Engineer: The target is phosphoenolpyruvate--glycerone phosphotransferase from Bacillales.

Target sequence: MAGNQVAILLISHVETLAEGARELLQQANPEVGVYACGGLDGGEIGTSVDRIEAIVKEIDPEDAILIFYDIGSAKMNAEMVQEMYEGRNIAICNAPLIEGGYVATVTAGLGTSSLAKVKREAEEGYSKEG

Starting nanobody, numbered sequentially like the target: EVQLVESGGGLVKPGGSLRLSCAASGFTVSSANMAWFRQAPGKEREFVSAILYDGRIAYADSVKGRFTISRDNAKNSLYLQMNSLRAEDTAVYYCAAVVRLSSGLDLAYWGQGTLVTVSS

Computed backbone of the complex, before any changes:
């Protein structure tokens, strides 16, 4: 598995929700890297910039990252990580975690799909407009 | 209850400076992730800068080197020093916080915004 792919990062306030989503979305394409980040130390509900950062560091540095989130504070934490890693190709997708994540995982598996294309495809039918 | 109140916006010429303030109540700024966002007319709200509870700081590329975020724990306030202002910096600036509730849930809170206009 060479770099230059789009990895899918799923963030939820609930650890088991993030992991369940990861398992589901991984079914869409076993060749796409799908990662889960959720909860706090000890299984508490919440999100953590530190935990998100740890996962970003584990993902192949050549891969782009498309982040999905469950609710607003997770988005804000993801934005902070995105800016902390300004040289890394990271985008945040406003599509719903499951439906948008599934579309993104399928699209990321289509060979030469760019981060921008993967994000756009996920958002076209499922945008979270607040 | 959590409140964030911005002040310090105004009209300034290109190359000028402004200092924005954000007074926080209902939580301690040192225990939260604090941030500035901005929204220009017709554009999506965008990240400007953040200072995390552990002191780490981030800036958007467009403001790096010109803006400085800081907090004053004694005054429970967040600041944004904006130097070398450009027309592109014209926007409503929002103070934001991710605050952990006693339940353990992190929630995002937003201020009402303060308008910064950079114009000759």
């Amino acid at each position: 598995m060479a770099g230059n792919q789009v990895a899918i990062l799923l963030i939820s306030h609930v650890e088991t929700l993030a992991e369940g989503a990861r398992e589901l979305l991984q079914q869409a394409n076993p060749e796409v890297g799908v990662y889960a980040c959720g909860g706090l130390d000890g299984g508490e509900i919440g999100t953590s910039v530190d935990r998100i950062e740890a996962i970003v560091k584990e993902i192949d540095p050549e891969d782009a990252i498309l982040i999905f989130y469950d609710i607003g504070s997770a988005k804000m934490n993801a934005e902070m990580v995105q800016e902390m890693y300004e040289g890394r190709n990271i985008a945040i997708c406003n599509a719903p975690l499951i439906e948008g994540g599934y579309v993104a995982t399928v699209t990321a598996g289509l060979g030469t799909s760019s981060l921008a294309k993967v994000k756009r495809e996920a958002e076209e039918g499922y945008s979270k407009e607040g | 209850e959590v409140q964030l109140v911005e002040s310090g916006g105004g009209l300034v010429k290109p190359g000028g400076s402004l200092r924005l303030s954000c007074a926080a109540s209902g939580f301690t700024v040192s225990s939260a992730n604090m941030a500035w966002f901005r929204q220009a007319p017709g554009k999506e709200r965008e990240f400007v800068s953040a200072i995390l509870y552990d002191g780490r700081i981030a800036y958007a590329d467009s403001v790096k080197g010109r803006f400085t975020i800081s907090r004053d724990n004694a005054k429970n306030s967040l600041y944004l020093q904006m130097n070398s202002l450009r027309a592109e910096d014209t926007a409503v600036y929002y103070c934001a916080a991710v605050v952990r509730l006693s339940s353990g849930l992190d929630l995002a809170y937003w201020g009402q915004g303060t308008l910064v206009t950079v114009s000759s």

Analyst: Every structure and outcome here is a computed prediction, with no experimental confirmation.

Engineer: Would the binder's A108D variant outcompete the starting design for the target?

Analyst: Yes, it is predicted to. In CDR3, A108 rests against target S73. Aspartate keeps that contact, reaches target G72 and M76, and hydrogen-bonds to the S73 backbone. G72 and S73 lie at the start of a helix, where exposed backbone amides may welcome a negative charge. This variant becomes the template, the best design so far, on which new substitutions are made.

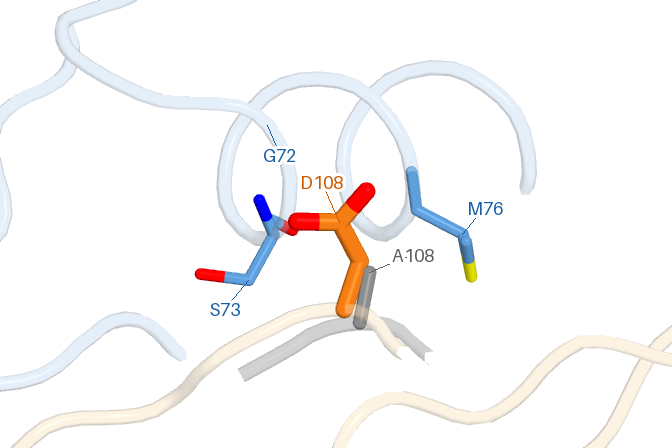
A108D beside target G72, S73 and M76, with the old side chain gray, the new one orange and target residues blue. Throughout, dashed lines are the polar contacts of just the one model drawn; the text counts only contacts that most of the models share.

Engineer: Would V98I help or hurt the interaction?

Analyst: Neither, really, in the prediction. V98 in CDR3 lies against target S73 and M76. Isoleucine, one carbon larger and still nonpolar, also reaches target N77, while binder L52 loses touch with target V49. The extra bulk seems tolerated without benefit, so the template keeps valine.

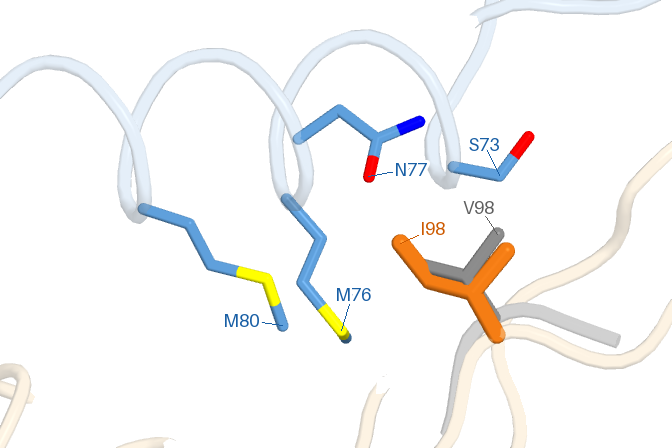
V98I with target S73, M76, N77 and M80.

Engineer: Before I put Y59N+D106Q on the order sheet, does it hurt binding?

Analyst: No, it is predicted to help. Binder position 59 in CDR2 only grazes target E83 and E86 with either side chain. In CDR3, D106 hydrogen-bonds through its backbone to target H13 and S73, and also bonds to the backbone of target T47. The longer, neutral glutamine keeps all that, adds hydrogen bonds to H13 and T47, and nestles against target H13, G46 and S73.

Elsewhere, binder A58 meets target E83 and binder R100 meets target E44, while binder L105 leaves H13. Q106 looks like the main contributor, but this round cannot separate the substitutions. Both enter the template.

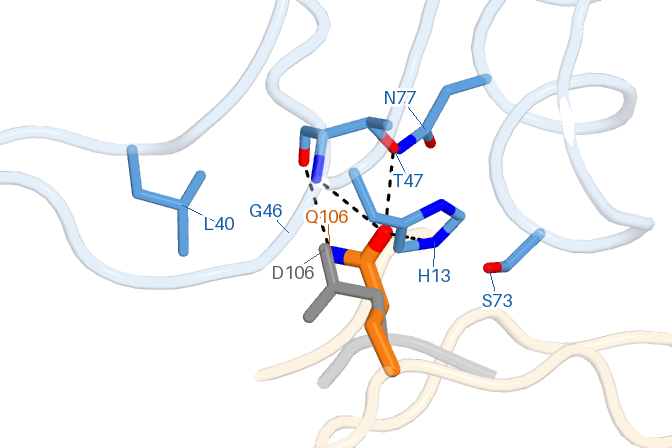
D106Q with target H13, L40, G46, T47, S73 and N77.

Engineer: Say whether Y53N+V98T raises binding.

Analyst: It doesn't; predicted binding falls sharply. Y53 in CDR2 hydrogen-bonds to target D50, whereas the shorter asparagine finds no lasting partner. Binder V98 touches target S73, M76 and N77 in this template, and threonine retains only S73. The hydrogen bonds from binder N33 to target N77 and binder Q106 to target H13 disappear, as does binder R100's packing with target E44. Binder L52 and R56 gain contact with target M84, evidently too little to compensate. This round alone cannot apportion the loss, and neither substitution is kept.

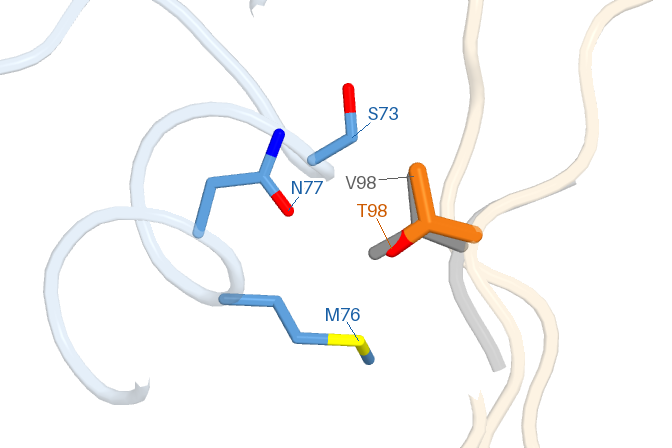
V98T with target S73, M76 and N77.

Engineer: Does the A58N+R100Y variant bind more tightly than the template?

Analyst: No; modelled binding is far weaker. A58 in CDR2 sits against target E83 and M84, while R100 in CDR3 lies along target L40 and E44 and forms a salt bridge with E44. The variant cannot be placed reliably, so its contacts are unknown. Asparagine may crowd a tight spot, and tyrosine lacks the charge for that bridge; either or both could matter. The template stands.

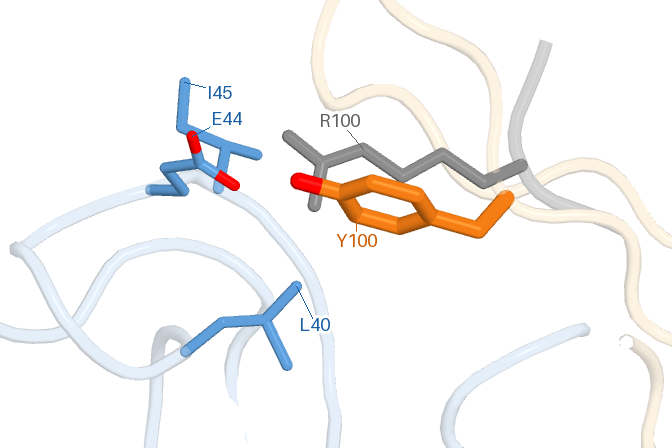
R100Y, with the variant laid onto the earlier design's pose, near target L40, E44 and I45.

Engineer: Would the S31D variant outcompete the template?

Analyst: Plausibly not; the predictions look evenly matched. Neither serine nor aspartate at this CDR1 position holds a contact with the target, which probably explains why the added charge matters so little. S31 stays.

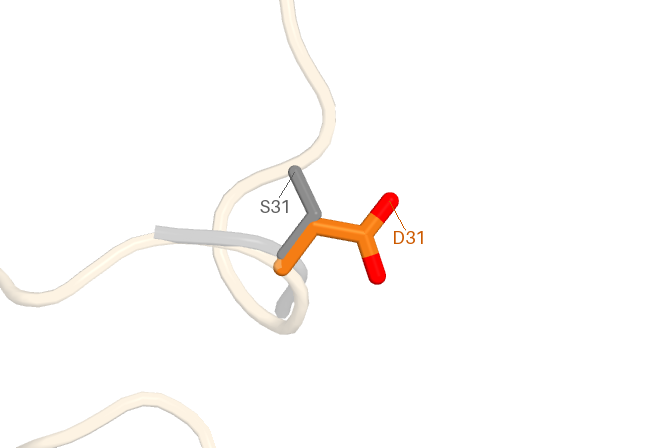
S31D, with no target residue close enough to be drawn.

Engineer: Would A58Y help or hurt?

Analyst: Hurt, and badly, according to the prediction. The binder's small alanine fits against target E83 and M84, and with tyrosine there is no dependable arrangement of the complex. The likely reason is that an aromatic ring needs more room than this close approach to the helix allows. The template keeps A58.

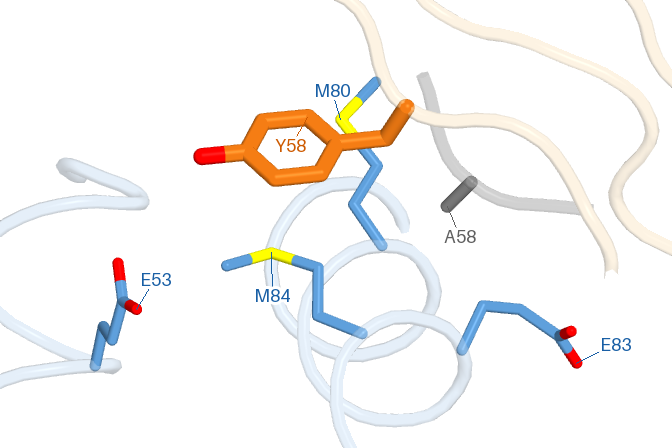
A58Y with target E53, M80, E83 and M84.

Engineer: Before I order L52M, does it hurt binding?

Analyst: Yes, predicted binding suffers greatly. L52 in CDR2 makes a hydrophobic contact with target V49. Methionine is hydrophobic too, but leaves the binder's placement uncertain. With no new contacts to inspect, I can only infer that leucine's compact, branched shape fits better than a longer, flexible chain. L52 stays.

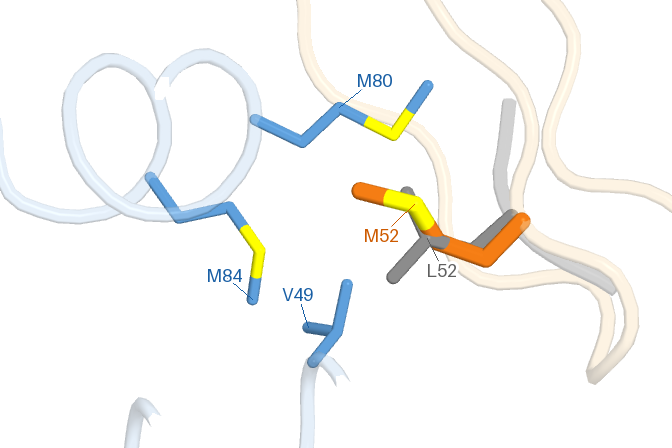
L52M with target V49, M80 and M84.

Engineer: Say whether R56S raises binding.

Analyst: It doesn't; it lowers computed binding a great deal. R56 in CDR2 forms salt bridges with target D50 and E53. Serine has neither the reach nor the charge to replace them, and no trustworthy pose emerges. That suggests the arginine anchors the binder on this acidic patch, and it remains in the template.

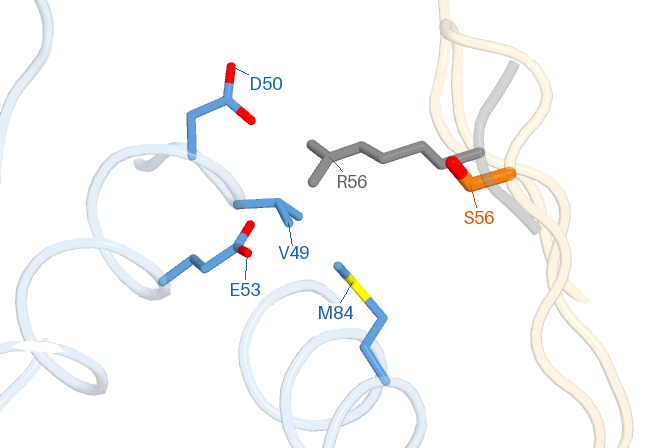
R56S with target V49, D50, E53 and M84.

Engineer: Does the D108N variant bind the target more tightly than the template?

Analyst: No; binding is predicted to be much weaker. Like the binder's aspartate, asparagine touches target S73 and M76 and bonds to the S73 backbone. At target G72, it trades packing for a backbone hydrogen bond. Nearby, binder Q106 loses its side-chain hydrogen bond and packing with target H13. Since aspartate and asparagine are so close in size, the missing charge is a reasonable suspect. D108 stays.

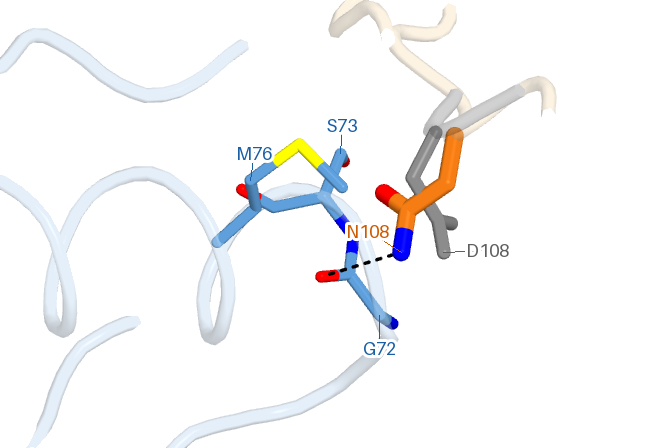
D108N with target G72, S73 and M76.

Engineer: Would the V98Q variant outcompete the template?

Analyst: No, it is expected to lose by a wide margin. Glutamine keeps valine's contact with target M76, gives up target S73 and hydrogen-bonds to target N77. Meanwhile, binder N33 loses both its own bond to N77 and its contact with target M80, so the longer polar chain may be displacing a useful neighbor.

Target E79 also shifts from binder F37 to F47, binder L105 meets target I45, and binder D61 comes near the like-charged target E83. The template keeps V98.

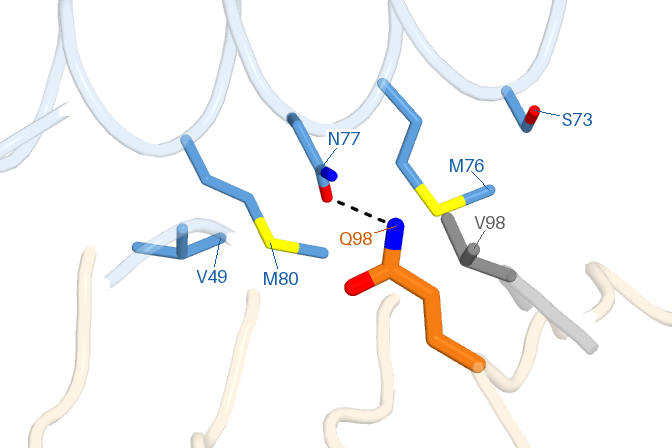
V98Q with target V49, S73, M76, N77 and M80.

Engineer: Would V98T on its own help or hurt?

Analyst: Hurt, with a large predicted loss. Threonine resembles valine with a hydroxyl replacing a methyl, yet it only skims target M76 and N77, where valine sits snugly against both and S73. Binder L105 gains target I45, but binder N33 and Q106 again lose their hydrogen bonds to target N77 and H13, respectively, and binder R100 no longer packs against target E44.

V98T could therefore account for the Y53N+V98T result by itself. With isoleucine tolerated and both polar replacements costly, the position appears to need a nonpolar side chain. Valine stays.

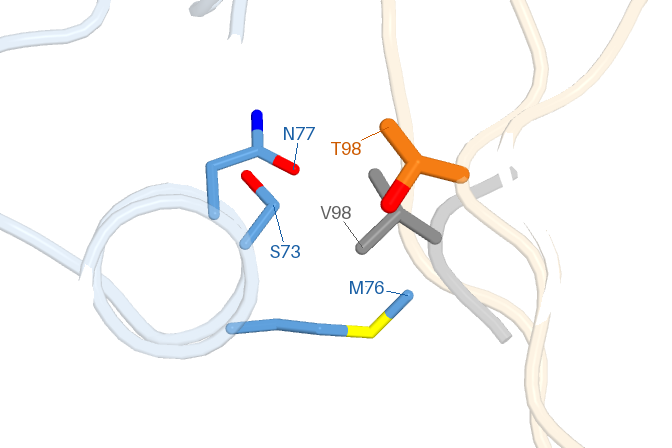
V98T beside target S73, M76 and N77.

Engineer: Before N59R+Q106N goes on the order sheet, does it hurt binding?

Analyst: Yes, modelled binding suffers severely. Binder position 59 stays peripheral, with arginine just brushing target E83. At binder position 106, asparagine holds none of glutamine's contacts with target H13, G46, T47 and S73. Binder R56 picks up target M84 and binder L105 picks up H13, while binder R100 loses its packing with target E44. An amide one carbon shorter may simply fail to reach, although the arginine's effect is not isolated. Neither is carried forward.

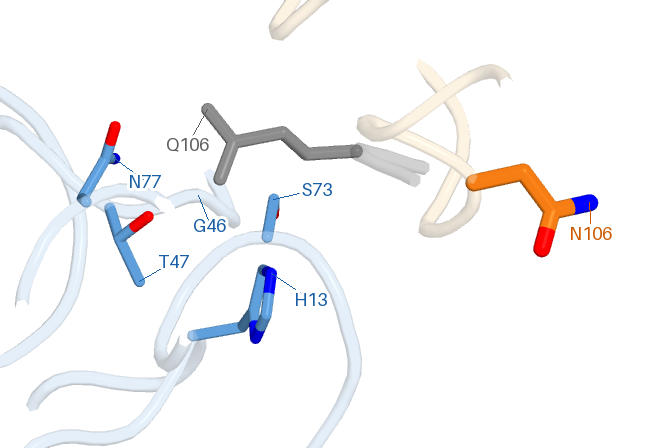
Q106N with target H13, G46, T47, S73 and N77.

Engineer: Say whether D108H raises binding.

Analyst: It doesn't; it lowers predicted binding. Histidine touches target G72, S73 and M76 and bonds to the S73 backbone just as aspartate does, so the contacts don't explain the drop. Alanine, asparagine and histidine all trail aspartate here, which is consistent with a preference for negative charge. The template is unchanged.

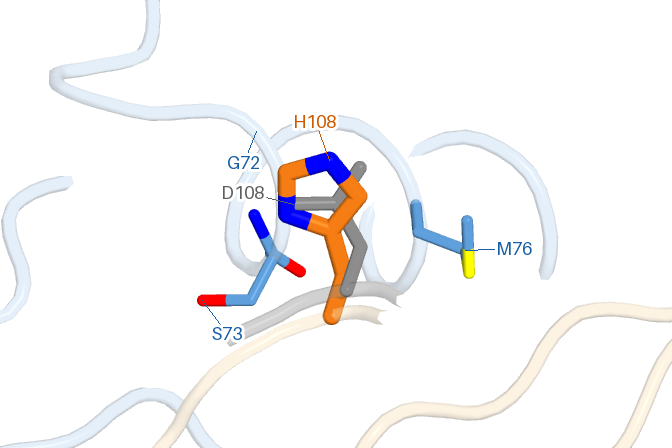
D108H with target G72, S73 and M76.

Engineer: Does the Y53D variant bind more tightly than the template?

Analyst: Yes, it is predicted to bind more tightly. The CDR2 tyrosine's hydrogen bond to target D50 goes, and aspartate makes no stable contact in its place. The contacts offer no reason for the gain, though they suggest that bond is dispensable. D53 joins the template.

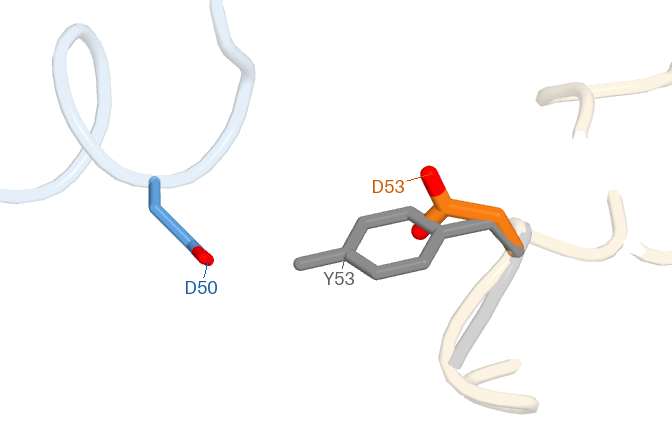
Y53D with target D50.

Engineer: Would the Q106Y variant outcompete this template?

Analyst: No, the prediction has it losing heavily. Binder Q106 fits against target H13, G46 and T47, hydrogen-bonding to H13 and T47 and, through its backbone, to target S73. The tyrosine variant yields no convincing placement. A rigid ring probably cannot fit the same space or reproduce the amide's bonds. Q106 stays.

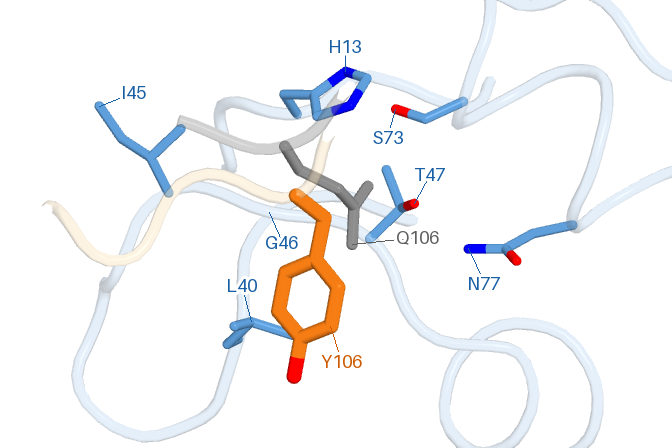
Q106Y with target H13, L40, I45, G46, T47, S73 and N77.

Engineer: Which design comes out best overall?

Analyst: The one carrying Y53D+Y59N+D106Q+A108D. Its predicted binding is far better than the starting design's, and its interface is modelled with confidence.

Its sequence: EVQLVESGGGLVKPGGSLRLSCAASGFTVSSANMAWFRQAPGKEREFVSAILDDGRIANADSVKGRFTISRDNAKNSLYLQMNSLRAEDTAVYYCAAVVRLSSGLQLDYWGQGTLVTVSS

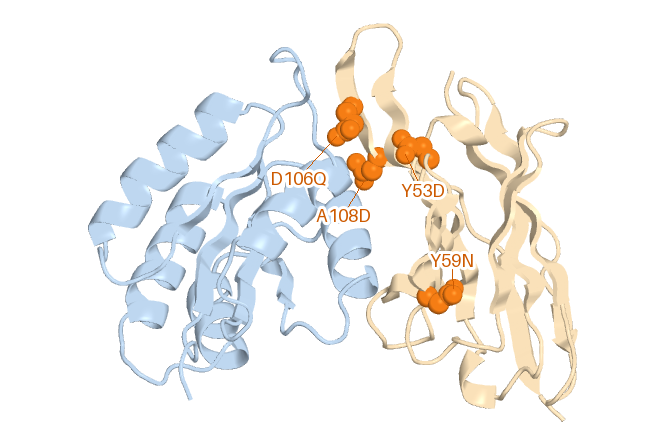
The whole final complex, with the target pale blue, the binder pale orange and the side chains that differ from the start as orange spheres.

Engineer: What does this target want from a binder?

Analyst: The predictions favor a nonpolar center with polar contacts around it. Target M76 is covered by binder F37, A96, V98 and W110, and target M80 by binder N33, F47, A50 and L52, with N33 also bonding to target N77. Of these binder positions, only 52 and 98 are varied: 52 favors leucine over methionine, and 98 favors valine or isoleucine.

In CDR3, the predictions favor glutamine at 106 to reach target H13 and T47, and aspartate at 108 against the helix start at target G72 and S73. The target's acidic residues pair with positive side chains: binder R56 with target D50 and E53, binder R100 with target E44, and binder K64 with target E86, though only R56 is tested alone. Binder position 58 does best small, and 53 favors aspartate over tyrosine for reasons that remain unclear.

On the binder, the predictions argue against polar side chains at 98, bulk at 58, removing the charge at 56 or 108, and an aromatic ring or, probably, a shorter amide at 106. Even conservative substitutions at the closely fitted positions can carry a large predicted cost.